Side-chain substitutions in a nanobody directed at a YCII-related protein

The target is a YCII-related domain-containing protein from Eubacteriales. Its site comprises a helical surface and neighbouring loops.

Target sequence: MQFIVKAYDGAGMLDKRMEVRPRHLEGMSKLGDHIICAGGLLDDEGKMKGSALILDFDSRKELDDYLANEPYVLEKVWEKIEVDNINVVIANGINK

Starting nanobody (VHH) sequence: EVQLVESGGGLVQAGGSLRLSCVASGIFDDDHELAWYRQPPGNERDWVATIFGESTYYADSVKGRFTVSRDNAKNTLYLQMNSLEPEDTATYYCWDPWYGIWGQGTLVTVSS

Computed backbone of the complex, before any changes:
């Protein structure tokens, strides 16, 4: 099942986000093929305000188990998380 | 294997300046996120500055004093540190999240 996860940083969290970011990315590297895509949410000025992830898990429970151990959740960088089911129809490669 | 090597650290008096370099054996381009972190003696590693595309980001403690930049032709990330304070004493590391690697670090000591 594919899920879109939109996670929004709390106010004033940039420094904390960057402190935690290496742990976040290490955790994501262990997800392997569970990751369809991931990126930063940006405001109108191009400043980071959160994260967007498209993840593939067998169930919502498996997604919730991952999120419960996500460093940005544990450290309260993300204050609000929205999850929807998604069916990715078109995806183009991004090399970043 | 990609490696990052920092240099330019040393002993400097408060108010002084240093320029740190981080040379990569891989290719830098504008799409790479690159960052500087520092670890003060006996403390955890703190974020200093990030460059991503044309955007630069700085920890509040270094804004206006430090400048991050890169030279993609030389595969080198820079940190210009001005108006140094004793609280800036730390081992400075560069980080490339694309390769998942850290440099070995370069020590900066700021004497009062």
């Amino acid at each position: 099942m594919q899920f879109i996860v939109k996670a929004y940083d709390g106010a004033g969290m940039l420094d904390k986000r960057m402190e935690v970011r290496p742990r976040h990315l290490e955790g994501m590297s262990k997800l392997g093929d569970h990751i369809i895509c991931a990126g930063g949410l940006l405001d109108d000025e191009g400043k980071m305000k959160g994260s967007a992830l498209i993840l593939d898990f067998d169930s919502r429970k498996e997604l919730d188990d991952y999120l419960a151990n996500e460093p940005y959740v544990l450290e309260k960088v993300w204050e609000k998380i929205e999850v929807d089911n998604i069916n990715v129809v078109i995806a183009n490669g991004i090399n970043k | 294997e990609v490696q990052l090597v920092e240099s330019g650290g040393g002993l400097v008096q408060a108010g002084g300046s240093l320029r740190l370099s981080c040379v990569a054996s891989g290719i830098f381009d504008d799409d790479h996120e690159l960052a500087w972190y520092r670890q003060p003696p006996g403390n955890e590693r703190d974020w200093v500055a990030t460059i991503f595309g044309e955007s630069t980001y700085y920890a509040d403690s270094v804004k206006g004093r430090f400048t991050v930049s890169r030279d993609n032709a030389k595969n080198t990330l820079y940190l210009q540190m001005n108006s140094l304070e004793p609280e800036d004493t730390a081992t400075y590391y560069c980080w490339d999240p694309w390769y998942g690697i850290w440099g070995q670090g370069t020590l900066v000591t700021v004497s009062s």

Numbering is sequential along each chain, without an antibody scheme. The target's helices contribute L14, D15, M18, E19, R21, P22, L25, E26 and S29, and its loops contribute E45, G46, K47, M48 and K96. All structures and outcomes here are computed predictions, untested by experiment.

In the starting nanobody, framework residues Y37, W47, D60 and W102 meet the target between L14 and P22. From the binder's CDR loops, E33 and W95 converge on target R21, while D31 and W98 reach target K96. Each candidate is made from, and compared with, the best design so far, called the incumbent. Substitutions always refer to the binder.

1. The first candidate combines E33R, T50H and F52L. In CDR1, E33 forms a salt bridge with target R21, while T50 and F52 in CDR2 graze target M18 and M48, respectively. The candidate severely underperforms the starting design in silico and cannot be placed reliably on the target. Repulsion between the new arginine and R21 is a plausible cause, although the three substitutions cannot be separated.

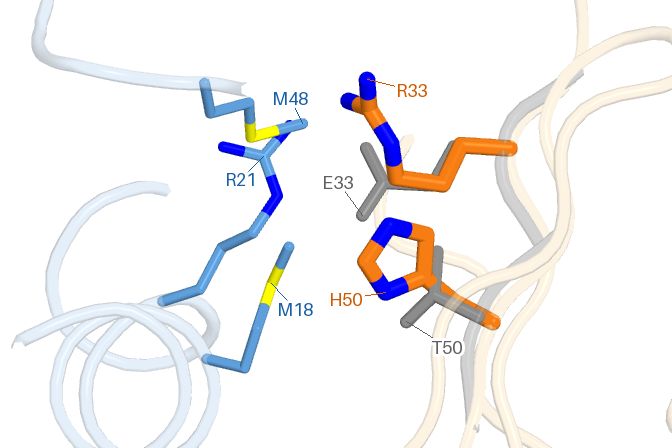
E33R and T50H, overlaid on the earlier pose near target M18, R21 and M48, with old side chains gray, new ones orange and target residues blue. Dashes in these pictures mark polar contacts in a single prediction; the text counts only contacts that most of the models share.

2. Y58L replaces a CDR2 tyrosine that only brushes target D15. The substitution is predicted to be harmless, but offers no advantage and is not retained. Leucine makes the same marginal contact, suggesting that the aromatic ring contributes little here.

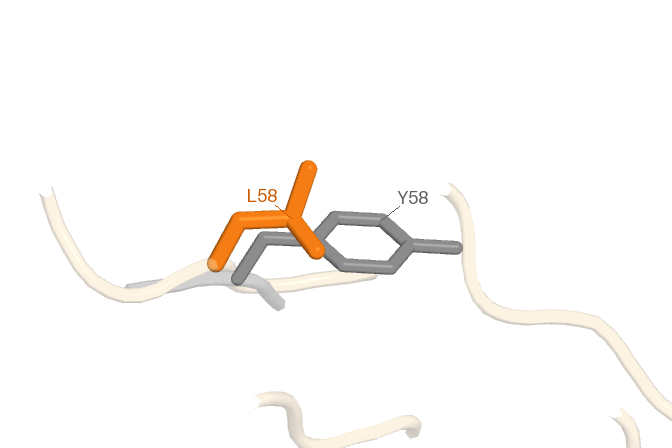
Y58L, with no target residue near enough to show.

3. F28D and D31G in CDR1 accompany W98R in CDR3. F28 has no stable target contact, D31 rests against target K96, and W98 lies against target N95 and K96. The candidate performs on a par with the incumbent in silico and is set aside. None of the new residues engages the target steadily, so the original contacts at this edge appear dispensable.

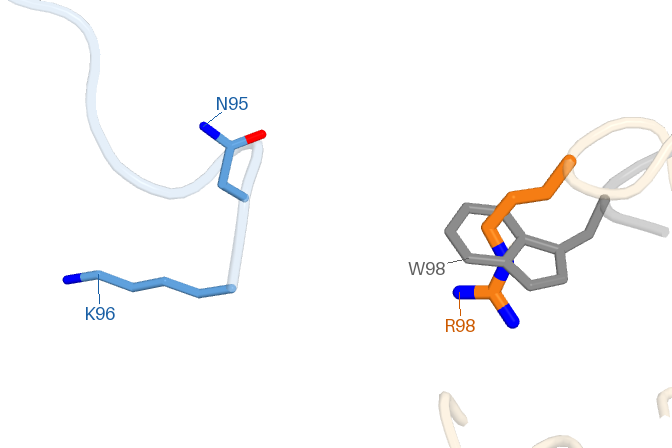
W98R beside target N95 and K96.

4. A59K alters a CDR2 alanine that lightly touches target D15, and W95M alters the CDR3 tryptophan spanning target R21, P22 and L25. Together they are predicted to be harmful. K59 forms a salt bridge with target E19, but M95 retains only P22, and binder D60 loses its backbone hydrogen bond to D15. Binder Y57 and W98 gain packing on target M18 and L25, respectively. These gains may be too small to replace the broad tryptophan surface and the hydrogen bond.

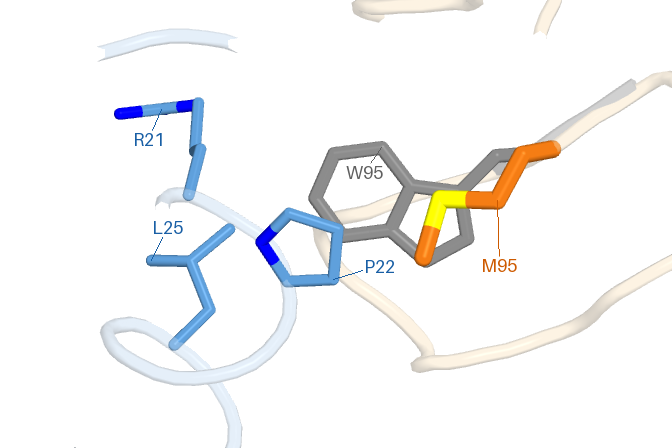
W95M with target R21, P22 and L25.

5. S55I places a branched hydrophobic side chain at a CDR2 position where serine has no persistent target contact. This candidate outperforms the starting design in silico and becomes the incumbent. Isoleucine only skims target E45 and G46. So slight a contact hardly explains the gain, though the substitution may help settle CDR2 against the target loop.

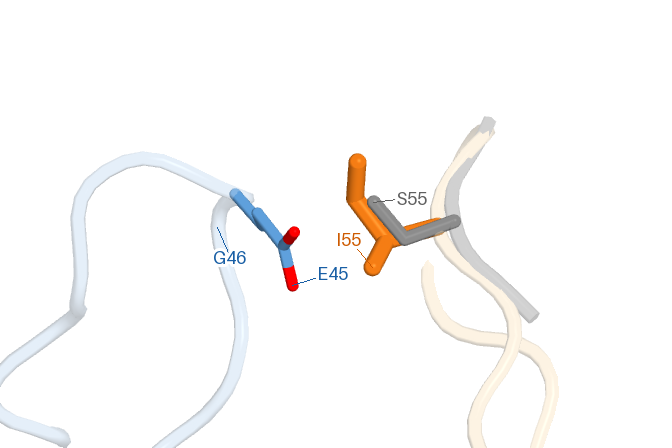
S55I near target E45 and G46.

6. Y57P changes a CDR2 tyrosine that, in the new incumbent, lies against target L14 and K47 and hydrogen-bonds to the backbone of target G46. The predicted effect is very harmful, and no dependable binding pose emerges. Proline probably removes a ring that links the helical and loop surfaces, and it may also distort the binder's backbone.

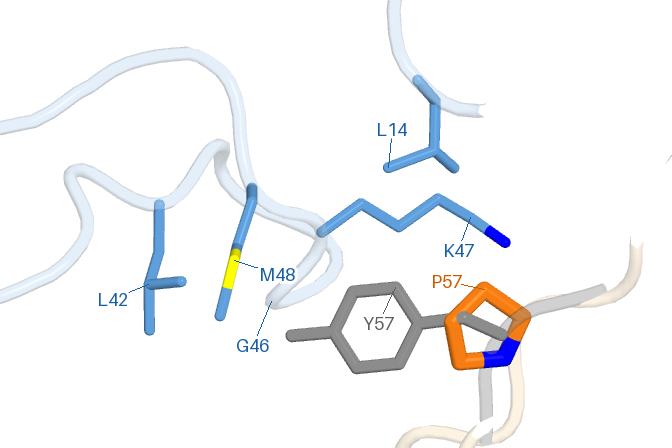
Y57P with target L14, L42, G46, K47 and M48.

7. T50N, F52L and P97L are introduced together. T50 now packs against target M18 and F52 against target M48, while P97 in CDR3 grazes target L25. In silico, the combination underperforms by a wide margin, leaving the binder's placement uncertain. A more polar asparagine may fit poorly against M18, but either leucine could also contribute.

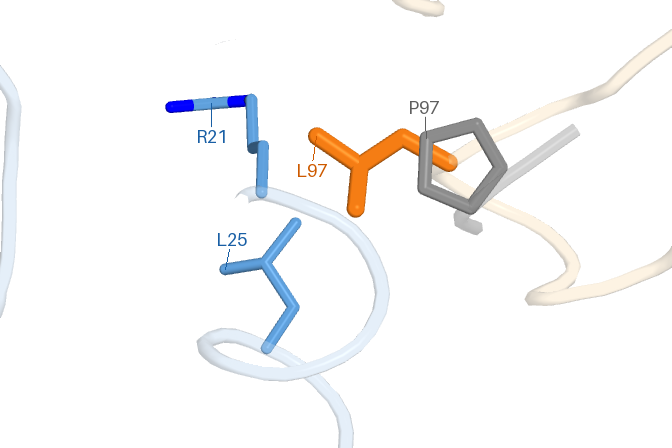
P97L near target R21 and L25.

8. This candidate carries I55N, P97A and W98E. I55 lightly touches target E45 and G46, P97 brushes target L25, and W98 rests on target K96. The set is predicted to be neutral, and the incumbent stands. N55 hydrogen-bonds to the G46 backbone, A97 still brushes L25, and E98 has no steady partner. Binder W47 gains packing on target L14 as binder W95 loses it on target R21, so gains and losses may cancel.

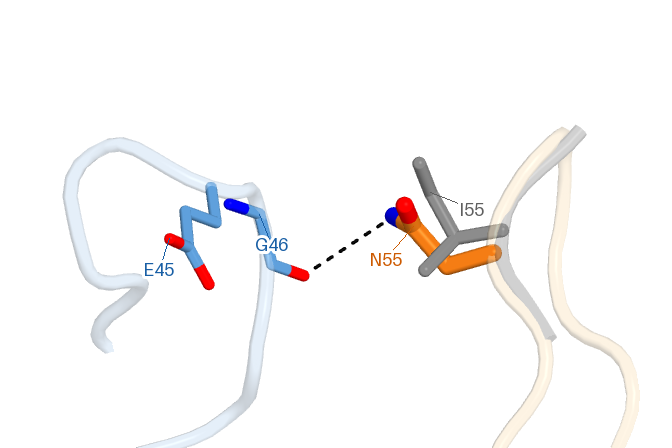
I55N beside target E45 and G46.

9. T56E and Y57L alter adjacent CDR2 residues. T56 just reaches target K47, whereas Y57 contacts target L14, K47 and the G46 backbone. The pair is predicted to be severely harmful and yields no trustworthy pose. Taken with Y57P, this suggests that the tyrosine supplies something an aliphatic side chain cannot, although the added glutamate remains a possible cause.

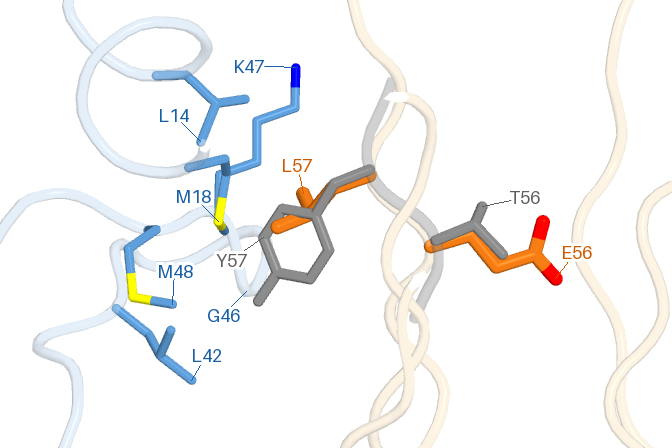
Y57L and T56E with target residues including L14, M18, G46 and K47.

10. Within CDR3, P97A is paired with G100L. P97 makes glancing contact with target L25, and G100 has no stable target contact. The pair is predicted to be helpful, and both substitutions are carried forward. L100 now packs against L25 while A97 remains marginal, and binder F52 loses its packing on target M48. The new hydrophobic contact is a likely source of the gain, but G100L is not tested alone.

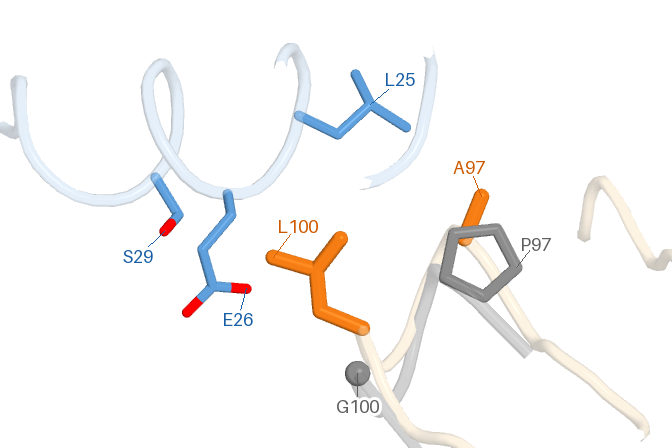
G100L and P97A with target L25, E26 and S29.

11. Y57D and Y58R exchange two tyrosines for charged residues. Y57 engages target L14, K47 and the G46 backbone, while Y58 skims target D15. The candidate greatly underperforms the incumbent in silico, with no reliable arrangement of the complex. Because position 58 has already tolerated leucine, loss of the Y57 ring is the likelier explanation, though arginine at 58 could carry its own cost.

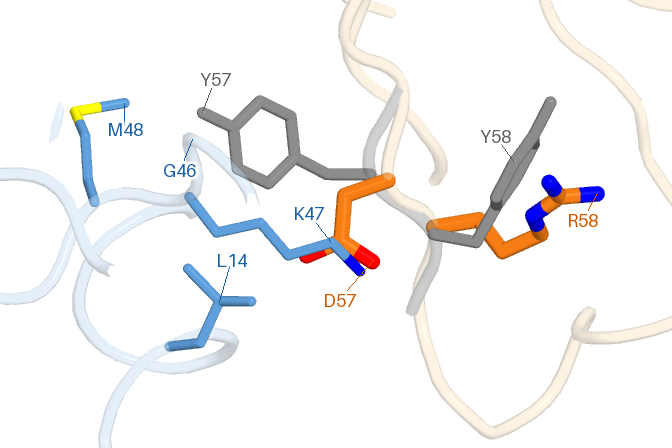
Y57D and Y58R, overlaid on the earlier pose near target L14, G46, K47 and M48.

12. A59Q and W95V replace the alanine bordering target D15 and the tryptophan covering target R21, P22 and L25. The predicted harm is large. Neither new residue keeps a steady target contact, and target M18 loses binder T50 while gaining binder Y57. As with methionine, valine probably offers too little surface to replace tryptophan, although position 59 changes in both candidates.

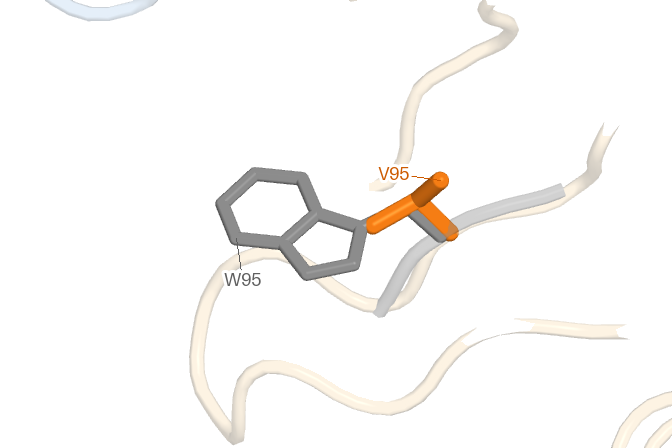
W95V, with the old binder overlaid on the new pose and no target residue near enough to show.

13. D29T removes a charge from a CDR1 position that has no lasting contact with the target. It is predicted to be harmless, and the incumbent is kept. Threonine likewise finds no partner, consistent with a position outside the interface.

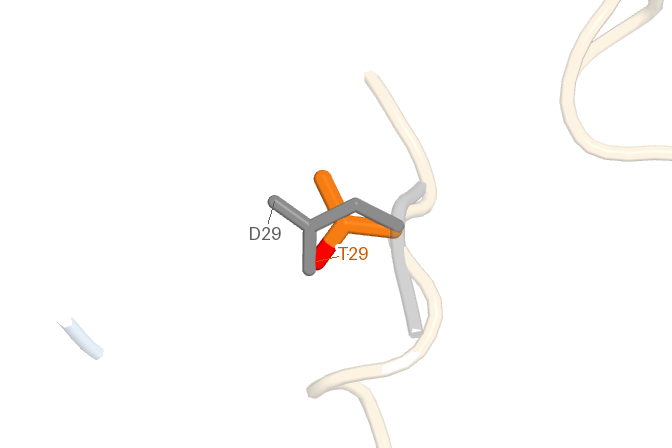
D29T, with no target residue within drawing distance.

14. E33D shortens the acidic side chain paired with target R21, and L100R replaces the leucine resting on target L25. This candidate underperforms in silico. Yet D33 preserves the salt bridge, and R100 lies along target L25, E26 and S29, forming a salt bridge with E26 and a hydrogen bond with S29. Target M18 again exchanges binder T50 for Y57. The added polar contacts do not explain the decline, which might reflect a shift imposed by the shorter acid or the cost of desolvating arginine.

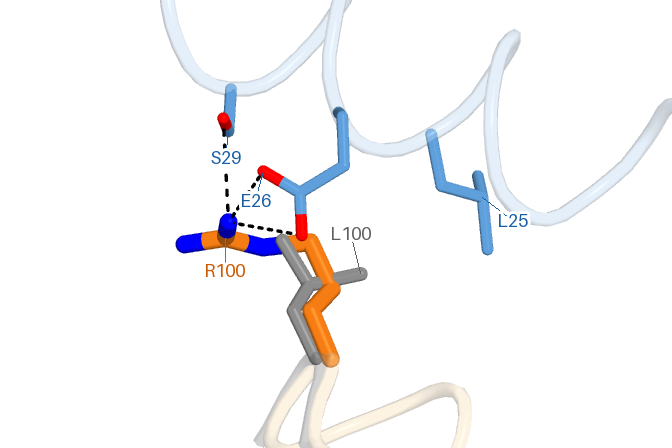
L100R with target L25, E26 and S29.

15. T56W enlarges a CDR2 residue that only grazes target K47. Performance in silico is essentially unchanged, and the substitution is not adopted. The tryptophan makes no steady target contact, although binder Y57 gains packing on target M18. The added bulk is probably tolerated because it stays clear of the interface.

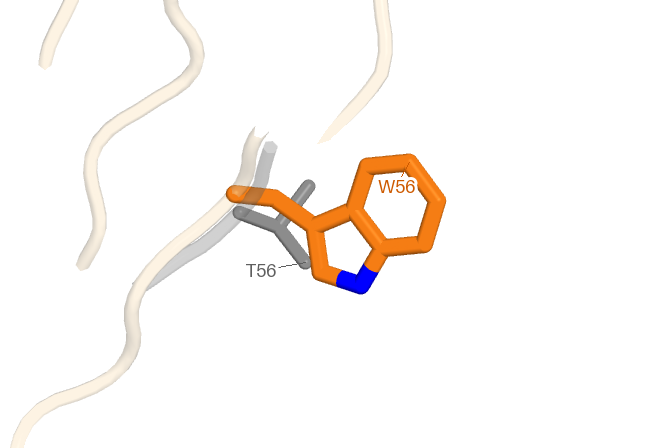
T56W, with no target residue close enough to appear.

16. T50M, I55V and L100M are combined. T50 sits against target M18, I55 brushes target E45, G46 and K47, and L100 rests on target L25. The combination is predicted to be strongly harmful. M50 nevertheless retains M18, V55 packs against G46, and M100 reaches both L25 and target S29, so the contacts leave the result unexplained. Every candidate that enlarges T50 fares very poorly, hinting at limited room, but each includes other substitutions.

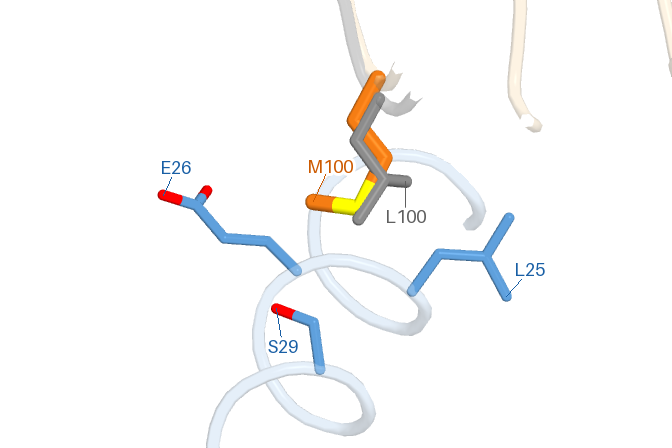
L100M near target L25, E26 and S29.

17. F52D, Y58L and W98E replace three aromatic residues. In the incumbent, F52 has no stable target contact, Y58 lightly touches target D15, and W98 lies against target K96. The candidate outperforms the incumbent in silico and replaces it. D52 forms a salt bridge with K96, E98 packs against the same lysine, and L58 remains marginal. Binder Y57 loses its hydrogen bond to target G46. Since Y58L alone was neutral earlier, charge complementarity around K96 is the likely benefit, though neither acid is tested alone.

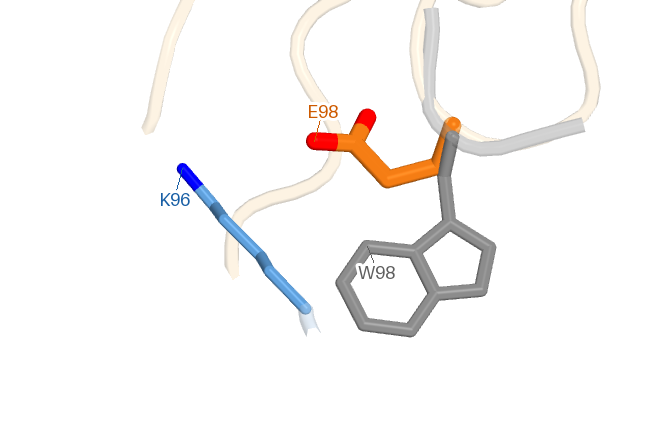
W98E beside target K96.

18. E33W puts a large aromatic side chain in place of the glutamate that packs against target R21 and forms a salt bridge with it. The substitution is predicted to be highly harmful. W33 contacts target R21 and M48, but the salt bridge disappears, binder W95 loses R21, and binder T50 loses target M18. Tryptophan appears both to remove a charge pair and to disturb the surrounding packing.

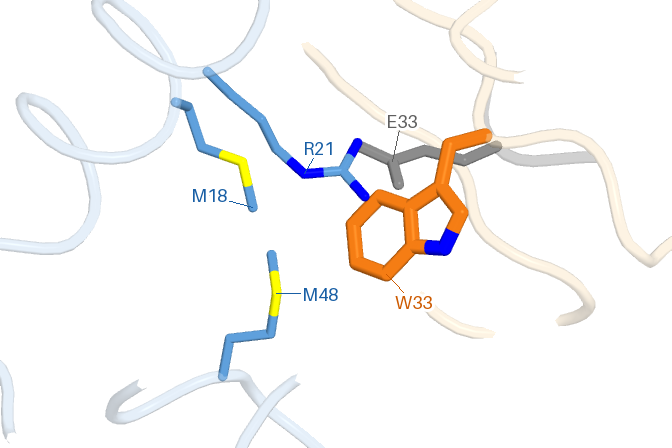
E33W with target M18, R21 and M48.

The best design overall is candidate 17, which carries F52D, S55I, Y58L, P97A, W98E and G100L. It far outperforms the starting nanobody in silico, and its interface is predicted with confidence.

Final sequence: EVQLVESGGGLVQAGGSLRLSCVASGIFDDDHELAWYRQPPGNERDWVATIDGEITYLADSVKGRFTVSRDNAKNTLYLQMNSLEPEDTATYYCWDAEYLIWGQGTLVTVSS

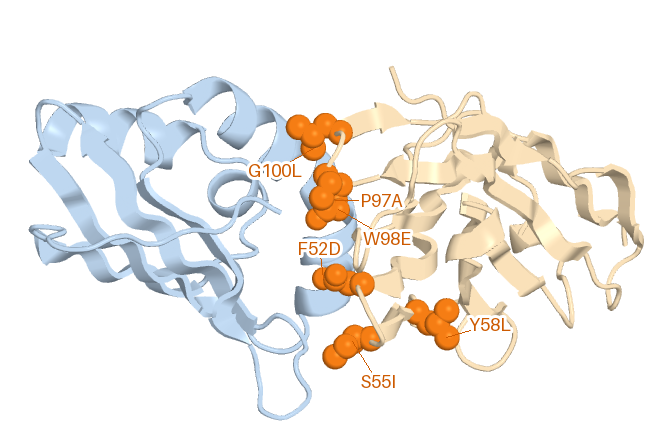
The final complex, with the target pale blue, the binder pale orange and side chains that differ from the start shown as orange spheres.

Against this target, the predictions favor a binder that covers the helical surface with aromatic side chains and matches nearby positive charges with acids. Binder W95 spans target R21, P22 and L25, while binder Y57 lies across target L14, M18 and K47, its packing apparently mattering more than its hydrogen bond. Glutamate is preferred at binder position 33, opposite R21, and compact threonine at 50, against M18. The framework contacts of Y37, W47, D60 and W102 persist, but their importance is untested, as is the cost of leaving binder D46 and D60 near the like charges of target E19 and D15.

At the periphery, the predictions favor isoleucine at binder position 55, leucine at 100 against target L25, and acids at 52 and 98 around target K96, with the leucine and acids supported only in combinations. They argue against replacing Y57 or placing bulk at 33 and, less directly, against reversing the charge at 33, shrinking W95 or enlarging T50. Additional salt bridges do not by themselves ensure better predicted binding, and appear most useful when the central packing is preserved.